The starting design was a 90-residue minibinder that laid two helices against its target, a transcriptional repressor from Eubacteriales. None of the binders described here was made or assayed, so all structures and effects on binding are predictions.

Target sequence: MSERKNYSTKHNNELLKYLEEHKNEHLTVSQIYNDLTAKGISIGYATVYRQLEKLVNNSSVVKYTIDNTSSACFEYVGEEKLSKQSTYHLKCEHCGKIIHLSCNEIEEFENHILSHHNFKVDPAKTVFYGLCENCAK

Starting binder sequence: NEIAAARAKLRRQLRWIATFRRLMRRYARQIRALARLVRQGKASPKQRRSLANHRKIYRNLRRGLAQLIREYRADRRYFRRLQRQARAQQ

This is the structural model for those sequences.
């Protein structure tokens, strides 16, 4: 029974181990696939993609969608999701650099919008566009 | 039952194949646009790196699509075997 439920049990275990080691890091599918391949772990690209989507569906992984020109980021949060601070993305309009933003002030902004404007912001789908340090010079 | 589950799995696999084809088309368009800038000498260093990265992703998507097609074909053979076995037991 357990063997049939987990066709890719060895692959799934290796992926989960990798994600635990990189907990709270923002990673693309290609980064995960390339790192596992470099460690000699033979797991198919489509398998990594599908398993990440399953983990998004069960809330162990948060998927961040930035825009049409950037790959989606995935963050393994395990079962600590309820205590995790919201993470927003900043994208440089000139060079495309992605910066991850998580601080008390952005949470206060999020709470203000909720309490004063009756709107629940979705951080995983929110992107601030501007110029990074290097491009603002 | 087992036949219905196998059929549902085939439908999910076809949706994944379609998803990978859409992703590959999107990346191919972006690769063509970046490659044009490079040929024209108008690509920044970051755009050249982006082109290389997009090409790596495209190769991985192509490899993933081939994997999905192989899995679909194997599961289709299994599904057809289940159908034959069910008819033989009637």
């Amino acid at each position: 029974m357990s063997e049939r439920k987990n066709y890719s049990t060895k692959h799934n275990n290796e992926l989960l181990k990798y994600l635990e080691e990189h907990k709270n890091e923002h990673l693309t599918v290609s980064q995960i696939y390339n790192d596992l391949t470099a460690k000699g772990i033979s797991i198919g690209y489509a398998t990594v993609y599908r398993q990440l989507e399953k983990l998004v569906n069960n809330s162990s992984v948060v998927k961040y969608t930035i825009d049409n020109t950037s790959s989606a980021c995935f963050e393994y949060v395990g079962e600590e999701k309820l205590s995790k601070q919201s993470t927003y993305h900043l994208k440089c309009e000139h060079c495309g650099k992605i910066i991850h933003l998580s601080c008390n002030e952005i949470e206060e902004f999020e709470n203000h919008i909720l309490s004063h404007h009756n709107f629940k912001v979705d951080p995983a789908k929110t992107v601030f566009y501007g110029l990074c340090e290097n491009c603002a010079k | 039952n087992e036949i219905a589950a196998a059929r549902a799995k085939l439908r999910r696999q076809l949706r994944w194949i379609a998803t990978f084809r859409r992703l590959m088309r999107r990346y191919a368009r972006q690769i063509r646009a970046l490659a044009r800038l490079v040929r024209q000498g108008k690509a920044s260093p970051k755009q050249r790196r982006s082109l290389a990265n997009h090409r790596k992703i495209y190769r991985n998507l192509r490899r993933g699509l081939a994997q999905l097609i192989r899995e679909y074909r194997a599961d289709r053979r299994y599904f057809r075997r289940l159908q034959r076995q069910a008819r033989a037991q009637q």

On the binder's first helix, W16, F20 and L23 gathered around target Y49, while binder Y27 and Q30 hydrogen-bonded to the target loop containing N68 and S71. On the second helix, K46 touched target C95, and binder N60 lay against target Y33 and Y45. Farther along, binder Q67, L68 and E71 faced the target stretch from G44 to R50. Each round mutated the working design, meaning the best binder up to that point.

Round 1 tested Q67S, and the binder became far less likely to bind, by the model. The glutamine had rested on target G44 and A46, hydrogen-bonding to T47 and the backbone of A46. The variant could not be placed reliably, but serine was probably too short to reach these partners.

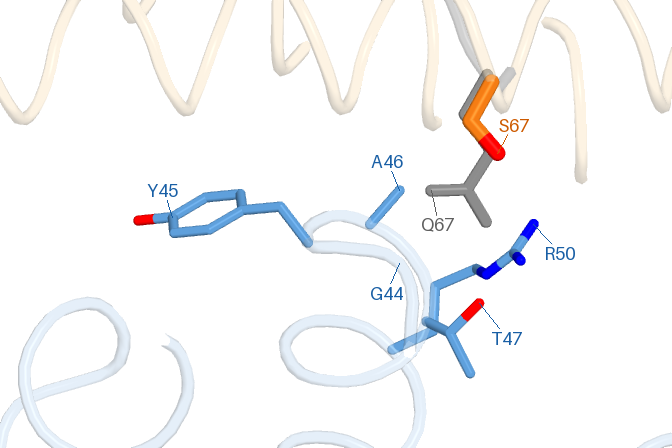
Q67S overlaid on the earlier pose near target G44–T47 and R50, with the old side chain gray, the new one orange and target residues blue. Throughout, dashed lines are the polar contacts of just the one model drawn; the description keeps to bonds found in a majority of the models.

In round 2, K9F/Q67I was predicted to bind much more weakly, with no dependable position on the target. Binder K9 had lacked a steady contact, whereas isoleucine could not supply the side-chain hydrogen bonds of Q67. That made position 67 the likelier cause, although the mutations were not separated.

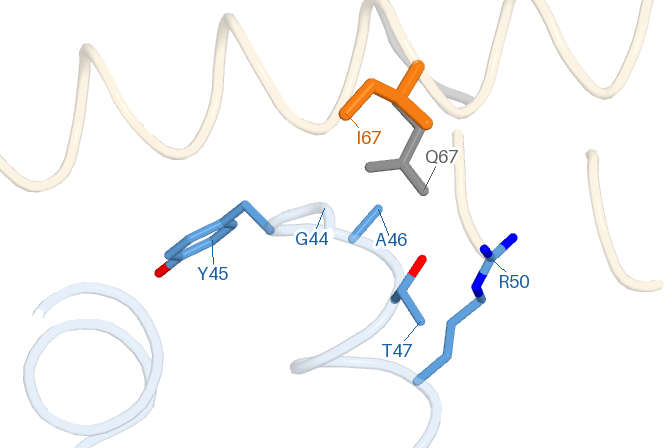
Q67I superimposed on the earlier pose, beside target G44–T47 and R50.

With K56N in round 3, the modelled interface improved, and the variant became the working design. The lysine had had no regular partner, and the asparagine only grazed target N34. A smaller, neutral side chain may have suited this edge, but so faint a contact did not explain the gain.

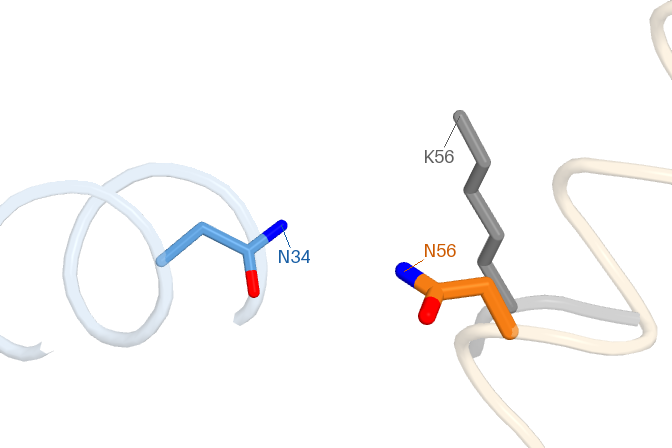
K56N beside target N34.

Round 4 introduced I57N/E71D, and the modelled interface deteriorated sharply, leaving no trustworthy arrangement. Binder I57 had brushed target S30 and S71, while binder E71 had formed a salt bridge with target R50. Aspartate kept the charge but may have lacked the reach, and the added polarity at position 57 could also have contributed.

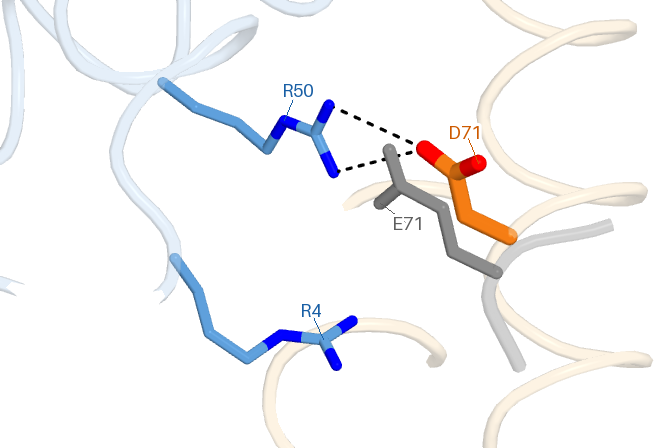
E71D with target R4 and R50.

K46R/N60Y, in round 5, was far less likely to bind, by the model, which found no convincing placement. Binder K46 had touched target C95, and binder N60 had fitted against target Y33 and Y45. A tyrosine might have crowded those rings, though its effect could not be distinguished from the arginine's.

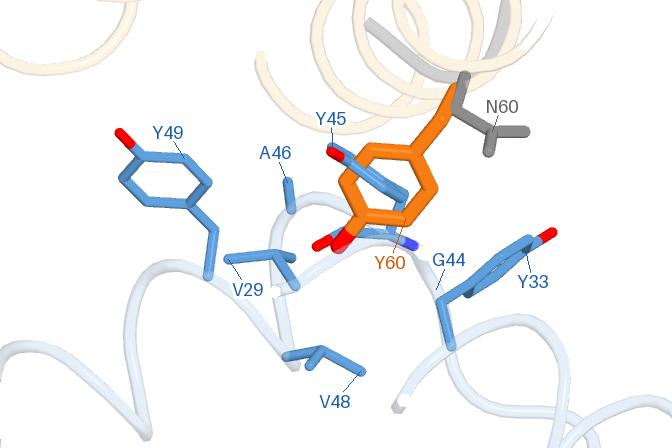
N60Y overlaid on the earlier pose, among target residues including Y33, Y45 and Y49.

Round 6 paired L61Q/Q67D, and predicted binding was much weaker, with the binder's position unresolved. Binder L61 had made only glancing contact with target Y45. Aspartate, one carbon shorter than glutamine, may have fallen short of target A46 and T47, although losing the leucine could have mattered too.

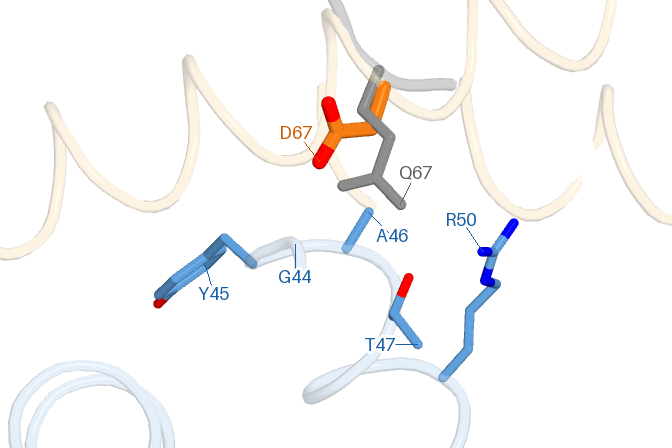
Q67D laid over the earlier pose, near target G44–T47 and R50.

I3L left predicted binding essentially unchanged in round 7 and was not retained. Neither side chain consistently reached the target. Elsewhere, binder Q30 gained a hydrogen bond to the backbone of target N68, while target R4 lost both a salt bridge with binder D75 and an unfavorable approach by binder K9.

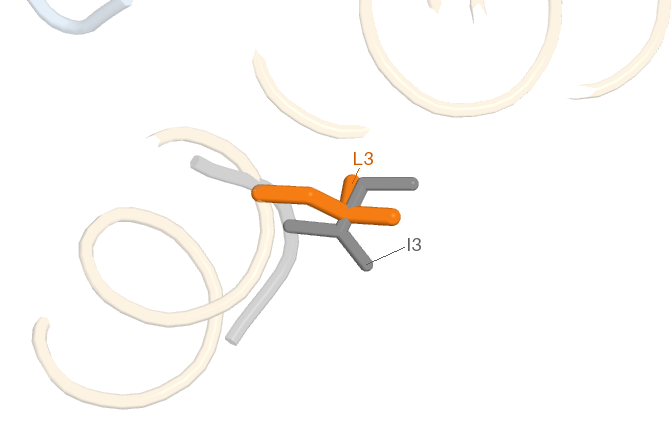
I3L, with no target residue near enough to draw.

In round 8, K46Y was predicted to bind more tightly and was carried forward. Where lysine had met only target C95, tyrosine extended over C95, G96 and K97, suggesting that a broad ring suited this junction of loop and strand. Binder R26, Q30 and Q47 also settled against target N68, T69 and C95, respectively.

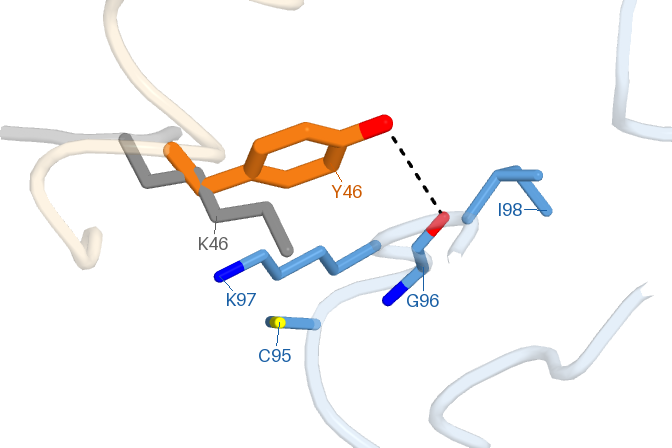
K46Y beside target C95–I98, with the old binder overlaid on the new pose.

W16N followed in round 9, and the modelled interface deteriorated severely. Tryptophan had spanned target Y49, R50 and E53, whereas asparagine scarcely reached the first two. Binder L23 also lost its contact with target Y49, so the large ring probably supported neighboring packing as well as its own.

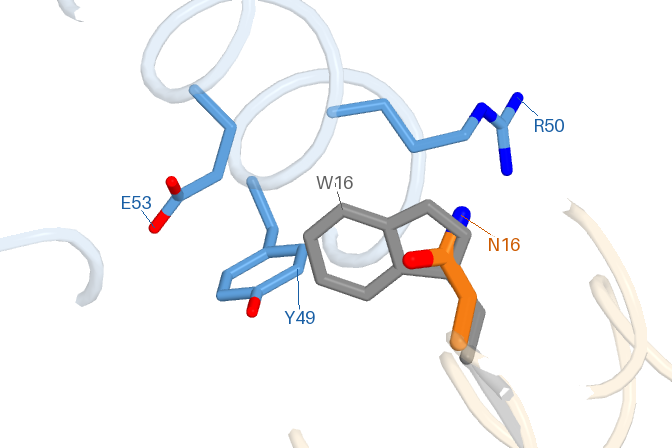
W16N opposite target Y49, R50 and E53.

Round 10 brought N60E, which was predicted to bind far more weakly. Glutamate still lay against target Y33 and Y45, but hydrogen-bonded to Y33 in place of target S30, by then the asparagine's partner. Despite new contacts from binder N53 and I57, binder F20 and Q67 lost interactions around target G44 and Y45. The longer, charged side chain seemed to disturb the surrounding fit.

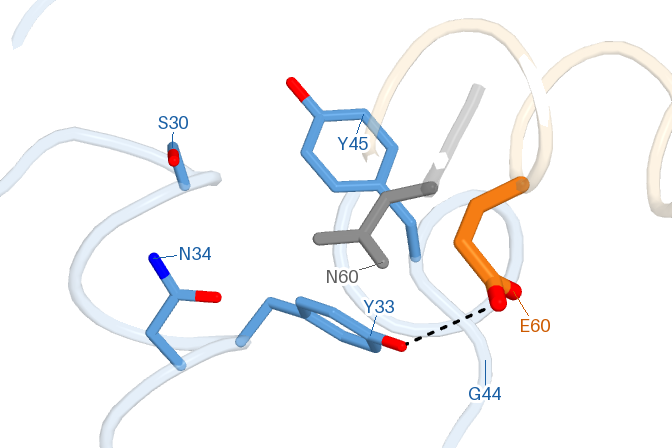
N60E among target S30, Y33, N34, G44 and Y45.

By the model, Q47F/D75Y in round 11 was much less likely to bind. Phenylalanine kept the contact with target C95 and added H94, while tyrosine exchanged a salt bridge with target R4 for packing against target M1. The lost charge pair may have outweighed the added surface, but neither mutation was tested alone.

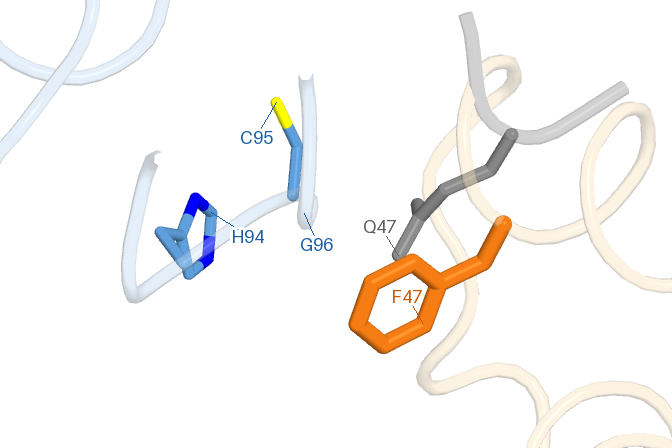
Q47F next to target H94, C95 and G96.

Round 12 combined I57L/Q67E; the modelled interface improved, and both mutations entered the working design. Leucine made the same light contacts as isoleucine. Glutamate preserved the glutamine's interactions, adding a hydrogen bond to the backbone of target T47 and a salt bridge with target R50, against which binder L68 now packed. Negative charge generally suits the exposed backbone NH groups at the start of a helix, and glutamate presumably had the reach that aspartate lacked, though its contribution was not isolated.

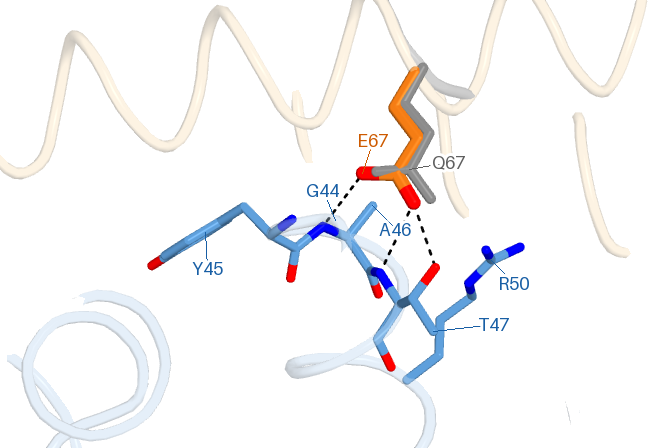
Q67E with target G44–T47 and R50.

In round 13, K9E/L23Y was about as likely to bind as the working design, by the model, and was set aside. Glutamate removed a like-charge encounter with target R4 but hardly engaged it. Tyrosine stayed against target Y49 and added a hydrogen bond, perhaps worth little in competition with water.

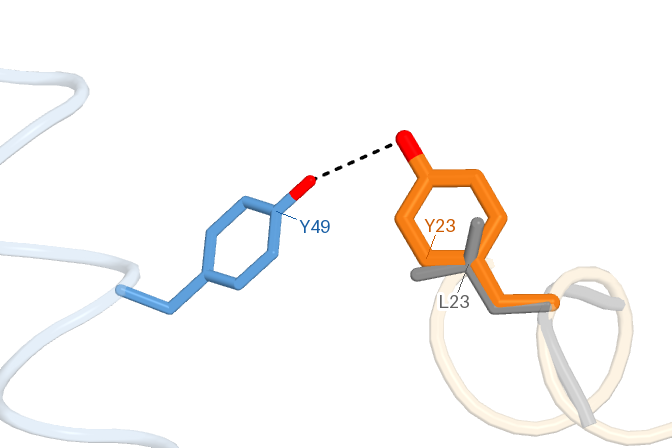
L23Y alongside target Y49.

E71K, in round 14, was predicted to bind much more weakly. The salt bridge with target R50 gave way to neighboring positive charges, and a new hydrogen bond to target T47 apparently could not offset the repulsion. Binder R26 also lost its hydrogen bond to the backbone of target N68.

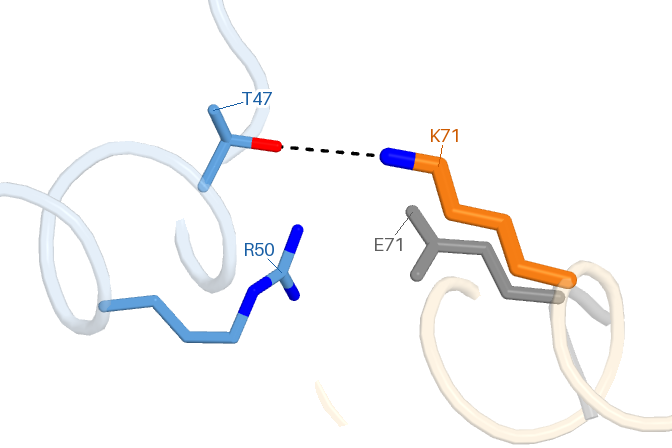
E71K near target T47 and R50.

With Q30L/G64F in round 15, the modelled interface deteriorated greatly, and no reliable complex emerged. Binder Q30 had rested on target T69, and binder G64 had just skimmed target Y45 and A46. Glycine probably left clearance that phenylalanine could not, although Q30L may have shared responsibility.

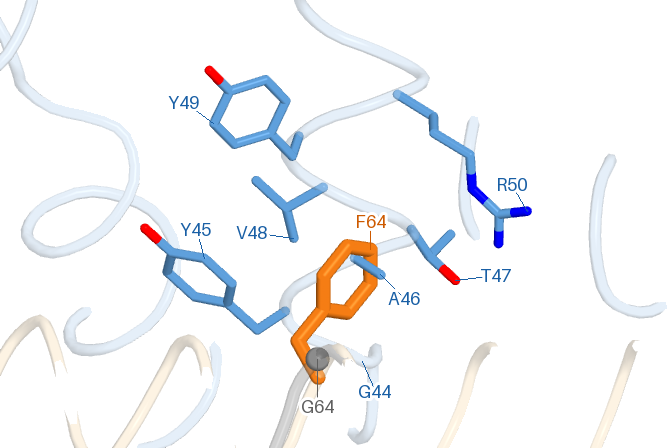
G64F superimposed on the earlier pose, facing target G44–R50.

Round 16 tested Y27A/R63S, which was predicted to bind more tightly and became the working design. Binder Y27 had hydrogen-bonded to the backbone of target S70, and binder R63 had brushed target Y33; neither replacement kept a steady contact. Binder N56, however, gained a hydrogen bond to target N34. Trimming bulky side chains may have allowed better seating, but the contacts explained the result only in part.

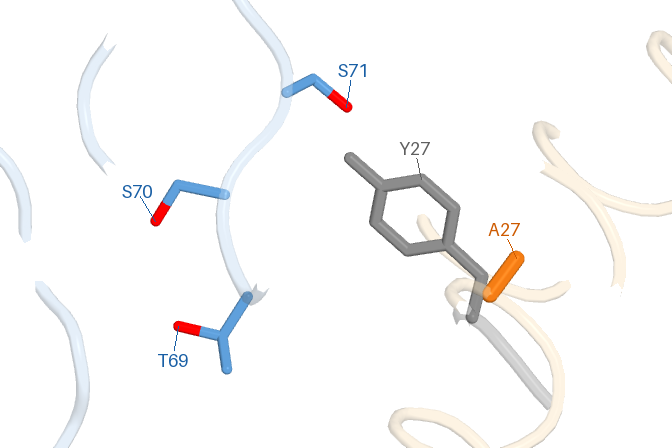
Y27A beside target T69, S70 and S71.

W16L/Y46R was less likely to bind in round 17, by the model. Leucine retained target Y49 and R50 but missed E53, while arginine retained target C95 and K97 but missed G96. Packing by binder L23 and Q47 and the salt bridge from binder E67 also disappeared. Either ring, or both, may have provided coverage that the replacements could not.

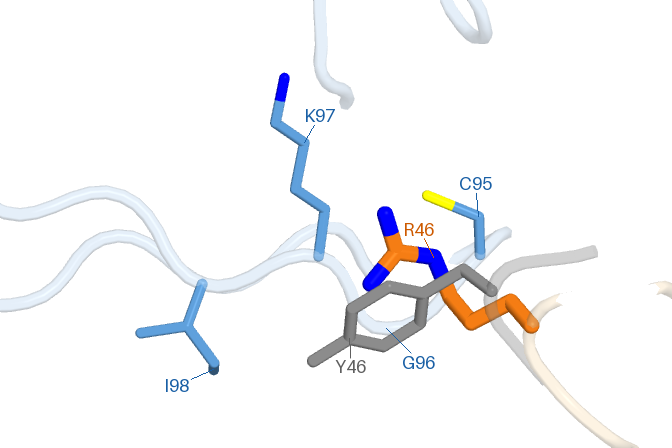
Y46R with target C95–I98.

In round 18, Q47I/L68W was predicted to bind far more weakly. Position 47 still met target C95, and position 68 still met target A46 and R50. Although binder Y46 gained a backbone hydrogen bond with target K97, binder N60 lost its bond to target S30, and binder E67 lost its links to target R50 and the T47 backbone. The tryptophan's bulk may have displaced this polar network, though Q47I could not be excluded.

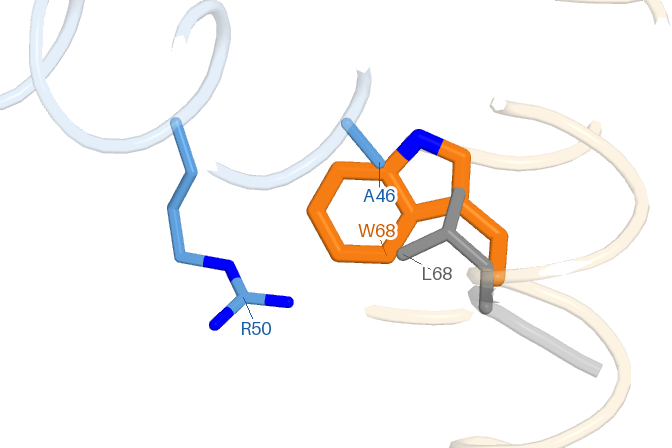
L68W facing target A46 and R50.

The best design overall came from round 16 and carried Y27A/K46Y/K56N/I57L/R63S/Q67E. It was predicted to bind far more tightly than the starting design, and its interface was modelled with confidence.

Final binder sequence: NEIAAARAKLRRQLRWIATFRRLMRRAARQIRALARLVRQGKASPYQRRSLANHRNLYRNLRSGLAELIREYRADRRYFRRLQRQARAQQ

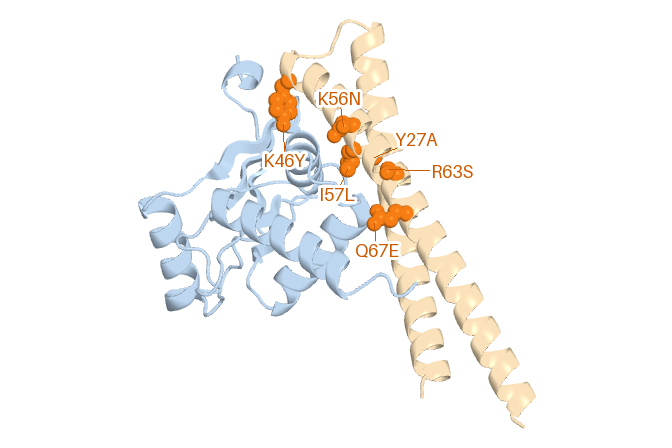
The whole final complex, with the target pale blue, the binder pale orange and side chains that differ from the start as orange spheres.

Taken together, the predictions favored a binder centered on the target helix bearing Y45, A46, Y49 and R50. Binder W16 supplied a large aromatic surface there, accompanied by hydrophobic F20, L23, L61 and L68. Glutamates at binder positions 67 and 71 paired with target R50, the former also capping the start of the helix. Around this core, the model favored compact, neutral asparagines at binder positions 56 and 60, near target N34, and tyrosine at position 46, over target C95–K97. Small residues sufficed at binder positions 27 and 63.

The clearest things to avoid in the binder were small polar replacements at 16 or 67, glutamate at 60 and positive charge at 71. Paired mutations argued more tentatively against shortening the acid at 71 or putting bulky rings at 60, 64 or 68, where the target appeared to leave little room.